Q: The target is a ferritin/DPS domain-containing protein from Alphaproteobacteria.

Target sequence: MPQNFVPFLSENARTEMIGVLNDRLADTIDLSHAVKQAHWNLKGTGFIGVHELLDDVTAHLREGSDMMAERVAMMGGLAQGTTQTVAEKSSLEPYPTELVSVEDHVQALVSRFNDYTVKLRQAMEAADEAGDEDTADLLTEVSRNAEKDAWFIGSNSAKAA

Starting minibinder sequence: SDEEREEFRARSMEVFREFMAELREEEGLDDEEERKIFKRAGDLFWDLWLEYGEDFEDEEFIERAKAAYRERFGQ

Computed backbone of the complex, before any changes:
Amino acid sequence: MPQNFVPFLSENARTEMIGVLNDRLADTIDLSHAVKQAHWNLKGTGFIGVHELLDDVTAHLREGSDMMAERVAMMGGLAQGTTQTVAEKSSLEPYPTELVSVEDHVQALVSRFNDYTVKLRQAMEAADEAGDEDTADLLTEVSRNAEKDAWFIGSNSAKAA
Amino acid sequence: SDEEREEFRARSMEVFREFMAELREEEGLDDEEERKIFKRAGDLFWDLWLEYGEDFEDEEFIERAKAAYRERFGQ
Repeated sequence: MPQNFVPFLSENARTEMIGVLNDRLADTIDLSHAVKQAHWNLKGTGFIGVHELLDDVTAHLREGSDMMAERVAMMGGLAQGTTQTVAEKSSLEPYPTELVSVEDHVQALVSRFNDYTVKLRQAMEAADEAGDEDTADLLTEVSRNAEKDAWFIGSNSAKAA
Repeated sequence: SDEEREEFRARSMEVFREFMAELREEEGLDDEEERKIFKRAGDLFWDLWLEYGEDFEDEEFIERAKAAYRERFGQ
């Protein structure tokens, strides 16, 4: 039985935040799979540096998913991260499965990271409005890591020539 | 706004590309040497960009970022 460790939030705010966090958790897991898809399949000049970068990016996304899921549990909710749930709930565009070149993968990843960080910012605003500062703080950290990762990914496109 | 954030990030990539190109040229780096410094140069650049990226024109920002890089990692 999940136990609520955040009694200072209203029941409505807690229910809303559990939903918001589970929505972003699905996006985060989906994005981590997209990053690994690129990691496994990209080829071409300069691929070694991007390949290593994407391992770090995966680790950052995994930490972000843990932070979201643990917050849901703290509020007495159930984190929802199975493959089937992610496939149904993720808001991100499906990652193309035929890409090979570094440039194509970089563009596809940057596009998804841009959408993801918009969704995180919307979730941060919802947390602020609900008075859930701790959720807003964790989403801020996840968002900052994602923006930096997207920036590093996109910066490798400029080096492909 | 979301549009403003995207533009700020897109500009940062162009400025970073110029910063890395100038650093590579001025330090005489080959491809392997550039790869070795890429992460630490990028980490430094990103921190400076978040704090000062709207304070300076691109050319001045690049000069300041190169000076900071050399101060932190130079001989």

All structures and binding changes here are computed predictions, not laboratory measurements.

What happens with glutamate in place of the binder's Arg5 and arginine in place of its Phe38?

A: The pair is predicted to weaken binding greatly. Arg5 starts near the target's like-charged Arg121, while Phe38 rests against target Phe152. The mutant cannot be placed reliably. Losing the aromatic contact may outweigh any relief of charge repulsion, but the two effects are not separated.

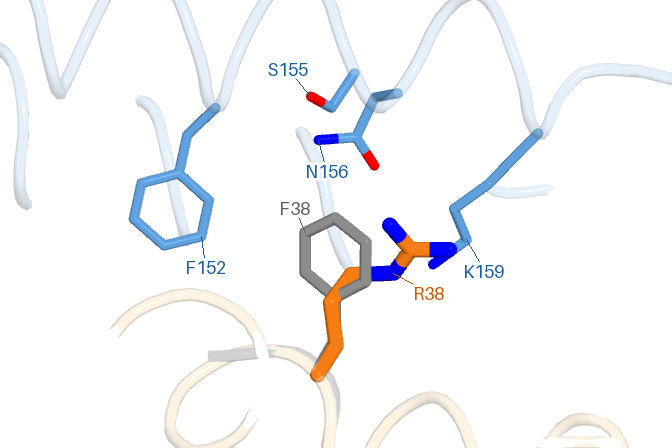
Arginine (orange) in place of binder Phe38 (gray), overlaid on the earlier pose, with target Phe152, Ser155 and Asn156 in blue. Dashes in these pictures mark polar contacts in a single prediction; a bond that most other predictions lack is treated as absent in the text.

Q: What about arginine in place of the binder's Trp46?

A: By the model, this mutant is far less likely to bind. Trp46 lies against the target's Lys148 and Trp151, and with arginine no dependable arrangement emerges. Trading a broad ring for a positive charge beside a lysine probably suits this patch poorly.

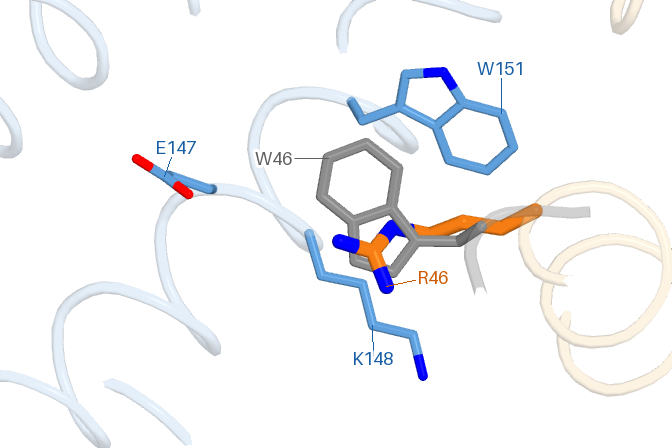
Arginine in place of binder Trp46, with target Glu147, Lys148 and Trp151.

Q: And glutamate in place of binder Phe38, with glutamine in place of Trp46?

A: Predicted binding is much weaker, so the start remains the running best. The binder gives up the rings that meet target Phe152, Lys148 and Trp151, and its position becomes uncertain. Polar side chains presumably cover that surface poorly, though neither replacement can be blamed alone.

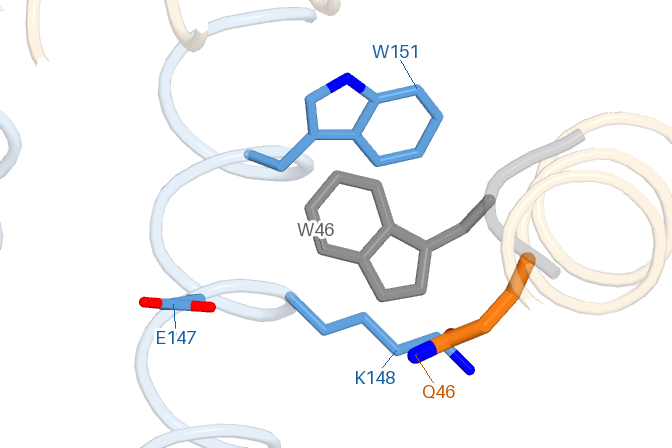
Glutamine in place of binder Trp46, overlaid on the earlier pose, with target Glu147, Lys148 and Trp151.

Q: How does tyrosine in place of binder Trp46 fare?

A: It is predicted to strengthen binding, and this mutant becomes the running best. Like tryptophan, tyrosine sits against the target's Lys148 and Trp151. An aromatic face can cover both a lysine's hydrocarbon stem and another ring, but the unchanged contacts do not explain tyrosine's advantage.

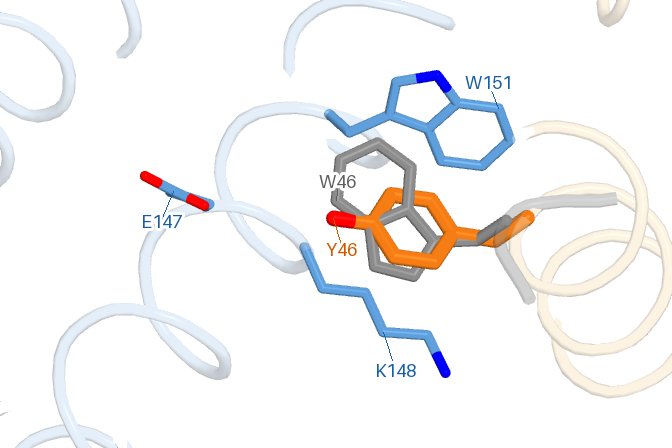
Tyrosine in place of binder Trp46, with target Glu147, Lys148 and Trp151.

Q: What does aspartate in place of that Tyr46 do?

A: It makes binding far less likely, by the model. The ring that meets target Lys148 and Trp151 is gone, and no convincing complex forms. Aspartate could in principle attract the lysine, so the result suggests that this position needs aromatic surface more than opposite charge.

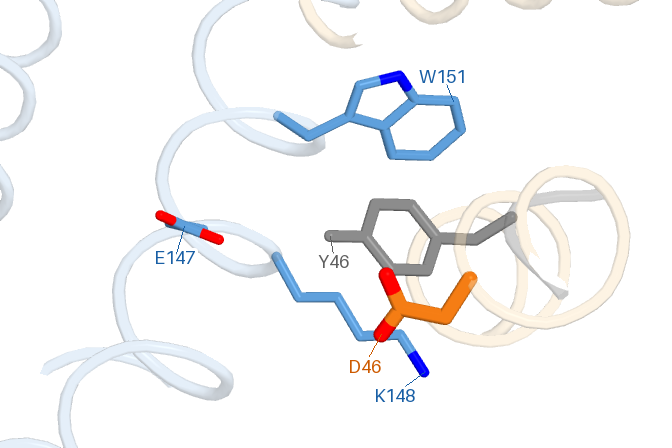
Aspartate in place of binder Tyr46, with target Glu147, Lys148 and Trp151.

Q: And isoleucine in place of the binder's Asp43?

A: This replacement is predicted to weaken binding sharply. Asp43 forms a salt bridge with target Lys148, which isoleucine cannot do. The mutant's placement is unresolved, but the lost charge pair is a plausible cause.

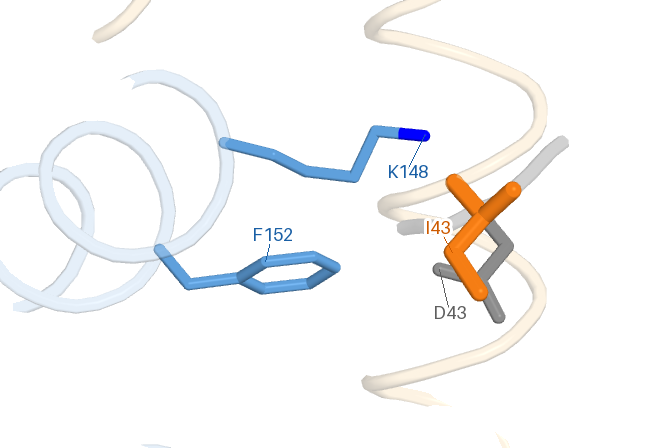
Isoleucine in place of binder Asp43, with target Lys148 and Phe152.

Q: In the binder's first helix, what about tryptophan in place of Ser12?

A: The model makes this mutant much less likely to bind. Ser12 hydrogen-bonds to the target's Trp151, and with tryptophan the binder finds no clear seat. A small hydroxyl group may fit where a bulky double ring cannot.

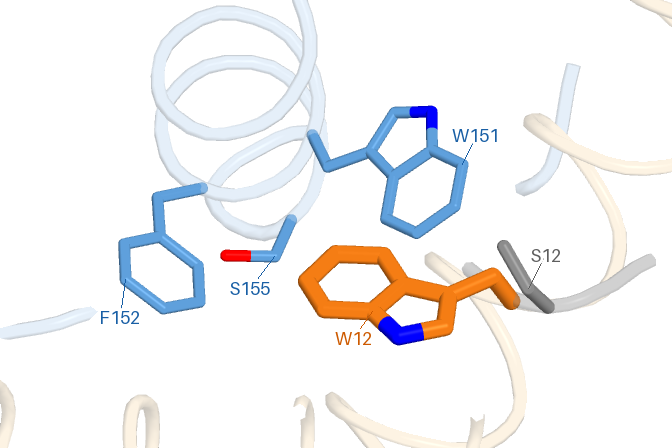
Tryptophan in place of binder Ser12, with target Trp151, Phe152 and Ser155.

Q: And arginine in place of the same Ser12?

A: Predicted binding falls steeply here too. No trustworthy structure shows a substitute for serine's bond to target Trp151. Arginine can donate hydrogen bonds but is much longer, so both replacements point toward limited room.

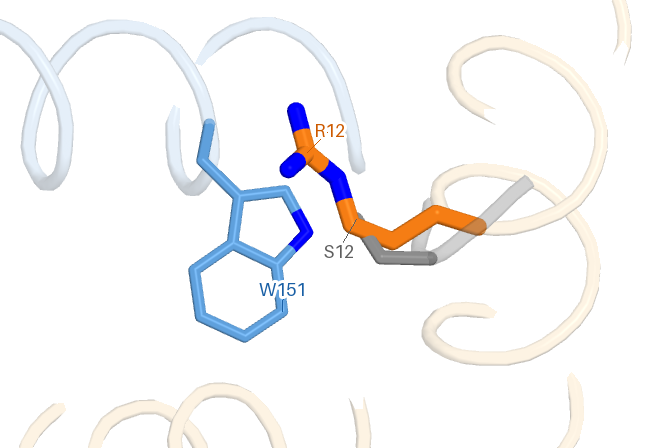
Arginine in place of binder Ser12, with target Trp151.

Q: What happens with prolines in place of the binder's Glu34 and Arg35?

A: Together they are predicted to weaken binding greatly. In the running best, Glu34 touches target Ile48, while Arg35 lies against target Gly49 and Glu52 and forms a salt bridge with the latter. The mutant has no reliable placement. Proline lacks the backbone hydrogen that a helix uses, so the pair may distort the second helix as well as remove those contacts.

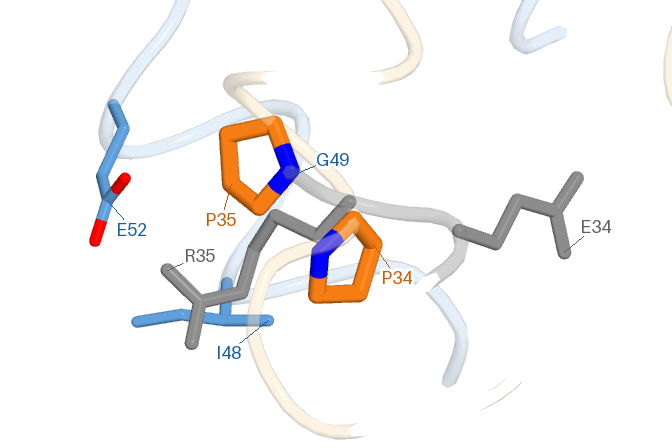
Prolines in place of binder Glu34 and Arg35, with target Ile48, Gly49 and Glu52.

Q: How about glutamine in place of binder Met13, with lysine in place of Arg17?

A: This mutant is more likely to bind, by the model, and becomes the running best, keeping Tyr46. Met13 rests on target Trp151 and Gly154. Glutamine keeps those contacts, reaches target Ser155 and hydrogen-bonds to the backbone of Trp151. Arg17 only grazes the target, whereas lysine hydrogen-bonds to the backbone of its Ser157, in a loop. These bonds to the main chain may explain the gain, though neither replacement can take sole credit.

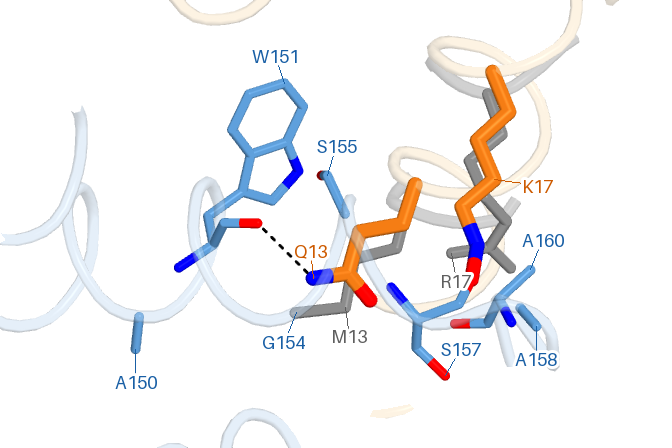
Glutamine and lysine in place of binder Met13 and Arg17, with target Trp151, Gly154, Ser155 and Ser157.

Q: What does tyrosine in place of the binder's Lys39 do?

A: It is predicted to weaken binding. Lys39 just brushes target Asp56 and Phe152. Tyrosine settles against target Gly49, Leu53 and Phe152, and hydrogen-bonds to the target's Asn156 and Gly49 backbone. Binder Asp2 and Asp47 also gain salt bridges, to target Arg121 and Lys148 respectively. However, binder Phe38 loses its contact with Phe152, which may matter more than all these additions.

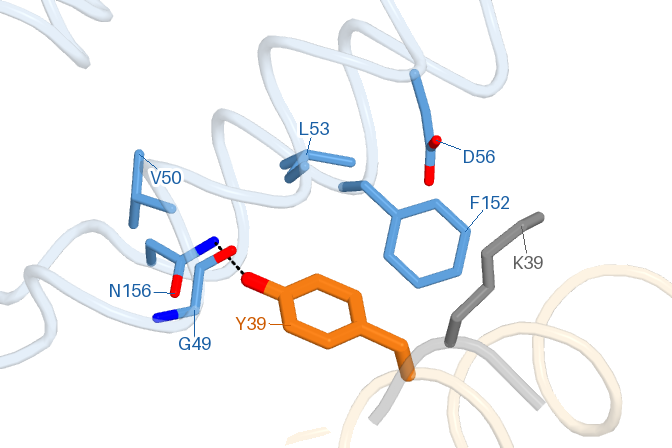
Tyrosine in place of binder Lys39, with target Gly49, Leu53, Phe152 and Asn156.

Q: And proline in place of binder Gln13?

A: Binding becomes far less likely, by the model. Proline cannot supply glutamine's hydrogen bond to the backbone of target Trp151, and the complex is left uncertain. It probably also disturbs the first helix right beside Ser12.

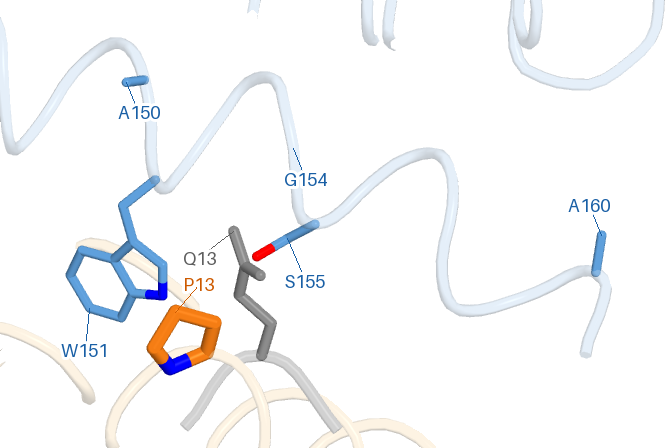
Proline in place of binder Gln13, with target Trp151, Gly154 and Ser155.

Q: What about tyrosine in place of the binder's Glu6?

A: It is predicted to strengthen binding greatly, and is carried forward in the running best. Glu6 has no consistent partner, while tyrosine lies against target Asn114. Binder Asp2 gains a salt bridge with target Arg121, and binder Arg9 now meets target Trp151 and hydrogen-bonds to the target's Ala161 backbone. The ring may help seat this whole stretch of the first helix.

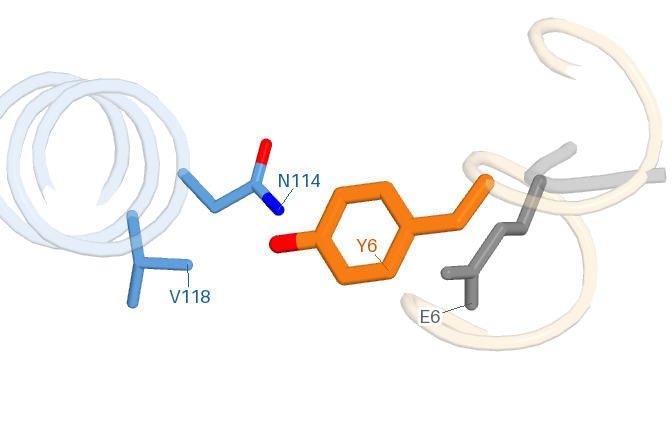
Tyrosine in place of binder Glu6, with target Asn114 and Val118.

Q: How does glutamine in place of binder Phe38 fare?

A: This mutant is less likely to bind, by the model. Phenylalanine presses against target Phe152, whereas glutamine only skims it and target Asn156. Binder Asp2 and Arg5 also lose their hold on target Arg121, and binder Arg35 leaves target Ile48. As a lone replacement, it supports the idea that the ring at position 38 steadies the wider interface.

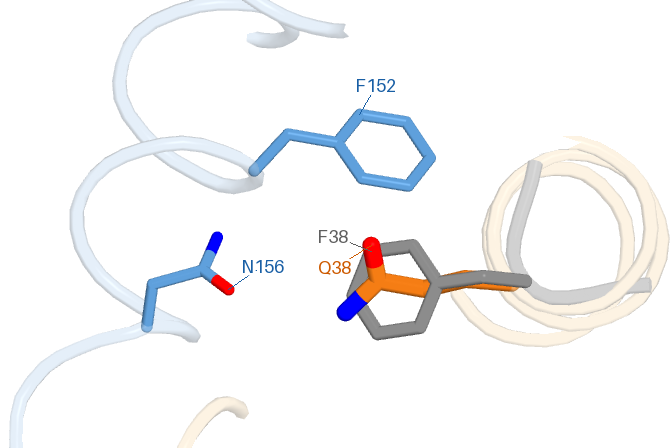
Glutamine in place of binder Phe38, with target Phe152 and Asn156.

Q: And glutamate in place of the binder's Arg35?

A: Predicted binding is essentially unchanged, so the running best keeps arginine. Glutamate gives up the salt bridge to target Glu52 and the contact with target Ile48, but stays against target Gly49 and hydrogen-bonds to its backbone. Elsewhere, binder Asp43 gains contact with target Phe152, and binder Arg9 loses its bond to target Ala161. Either the changes balance or the salt bridge contributes little.

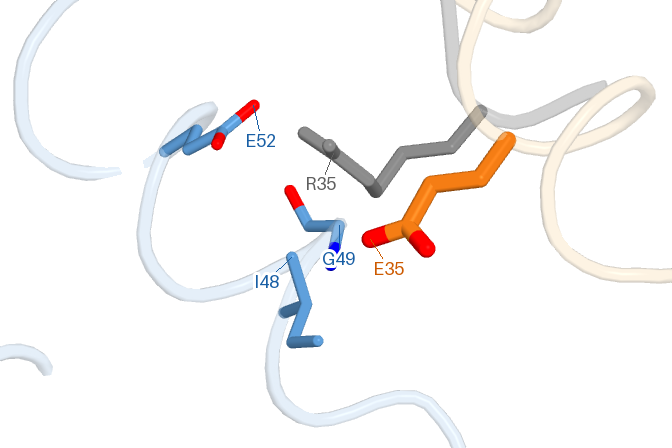
Glutamate in place of binder Arg35, with target Ile48, Gly49 and Glu52.

Q: What happens with leucine in place of binder Arg9 and isoleucine in place of Gln13?

A: The pair is predicted to weaken binding severely. Arg9 hydrogen-bonds to the target's Asn114 and Ala161 backbone, and Gln13 to the target backbone at Trp151 and Ala161. Those bonds vanish, although leucine touches target Asn114 and Glu147, and isoleucine touches target Ala150, Trp151 and Gly154. Binder Arg35 also loses its contact with target Ile48 and its salt bridge to target Glu52. Nonpolar contact seems a poor substitute for the hydrogen bonds, but each replacement's share is unknown.

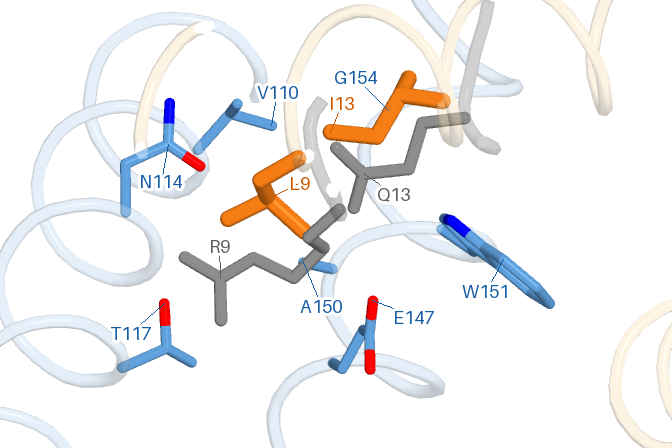
Leucine and isoleucine in place of binder Arg9 and Gln13, with the old binder overlaid on the new pose beside target Asn114, Glu147, Trp151 and Gly154.

Q: Which design is best overall?

A: It is the mutant with Tyr6, Gln13, Lys17 and Tyr46. Its interface is confidently modelled, and it is predicted to be far more likely to bind than the start.

Its sequence: SDEERYEFRARSQEVFKEFMAELREEEGLDDEEERKIFKRAGDLFYDLWLEYGEDFEDEEFIERAKAAYRERFGQ

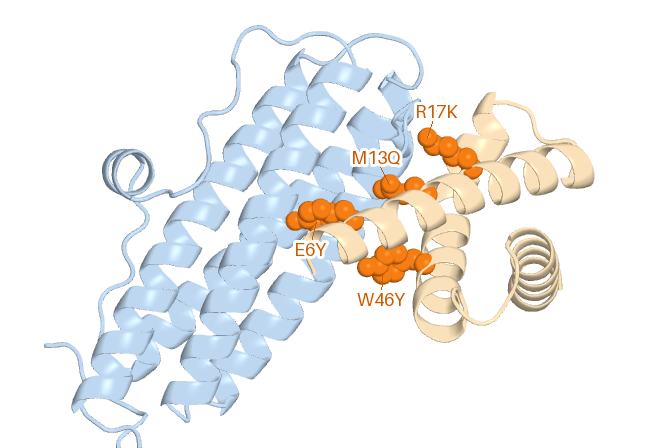
The whole final complex, with the target pale blue, the binder pale orange and side chains that differ from the start as orange spheres.

Q: What does this target want from a binder?

A: The predictions favor surrounding the target's Trp151 and its neighbors Lys148 and Phe152. On the binder's second helix, that means phenylalanine at 38, aspartate at 43 for the salt bridge, and an aromatic ring at 46, preferably tyrosine. On the first helix, they favor tyrosine at 6, a small serine at 12, and hydrogen-bond donors at 9, 13 and 17, although the evidence for those donors comes mostly from paired replacements. Binder Phe16 and Phe45 also rest on Trp151, but no mutant tests them. Binder position 35 tolerates a reversed charge.

The predictions disfavor polar or charged replacements for the rings at 38 and 46, bulk at 12, nonpolar replacements at 43 or at 9 and 13 together, and prolines within the helices. They also caution against adding contacts at the expense of an existing aromatic one, as tyrosine at 39 appears to do.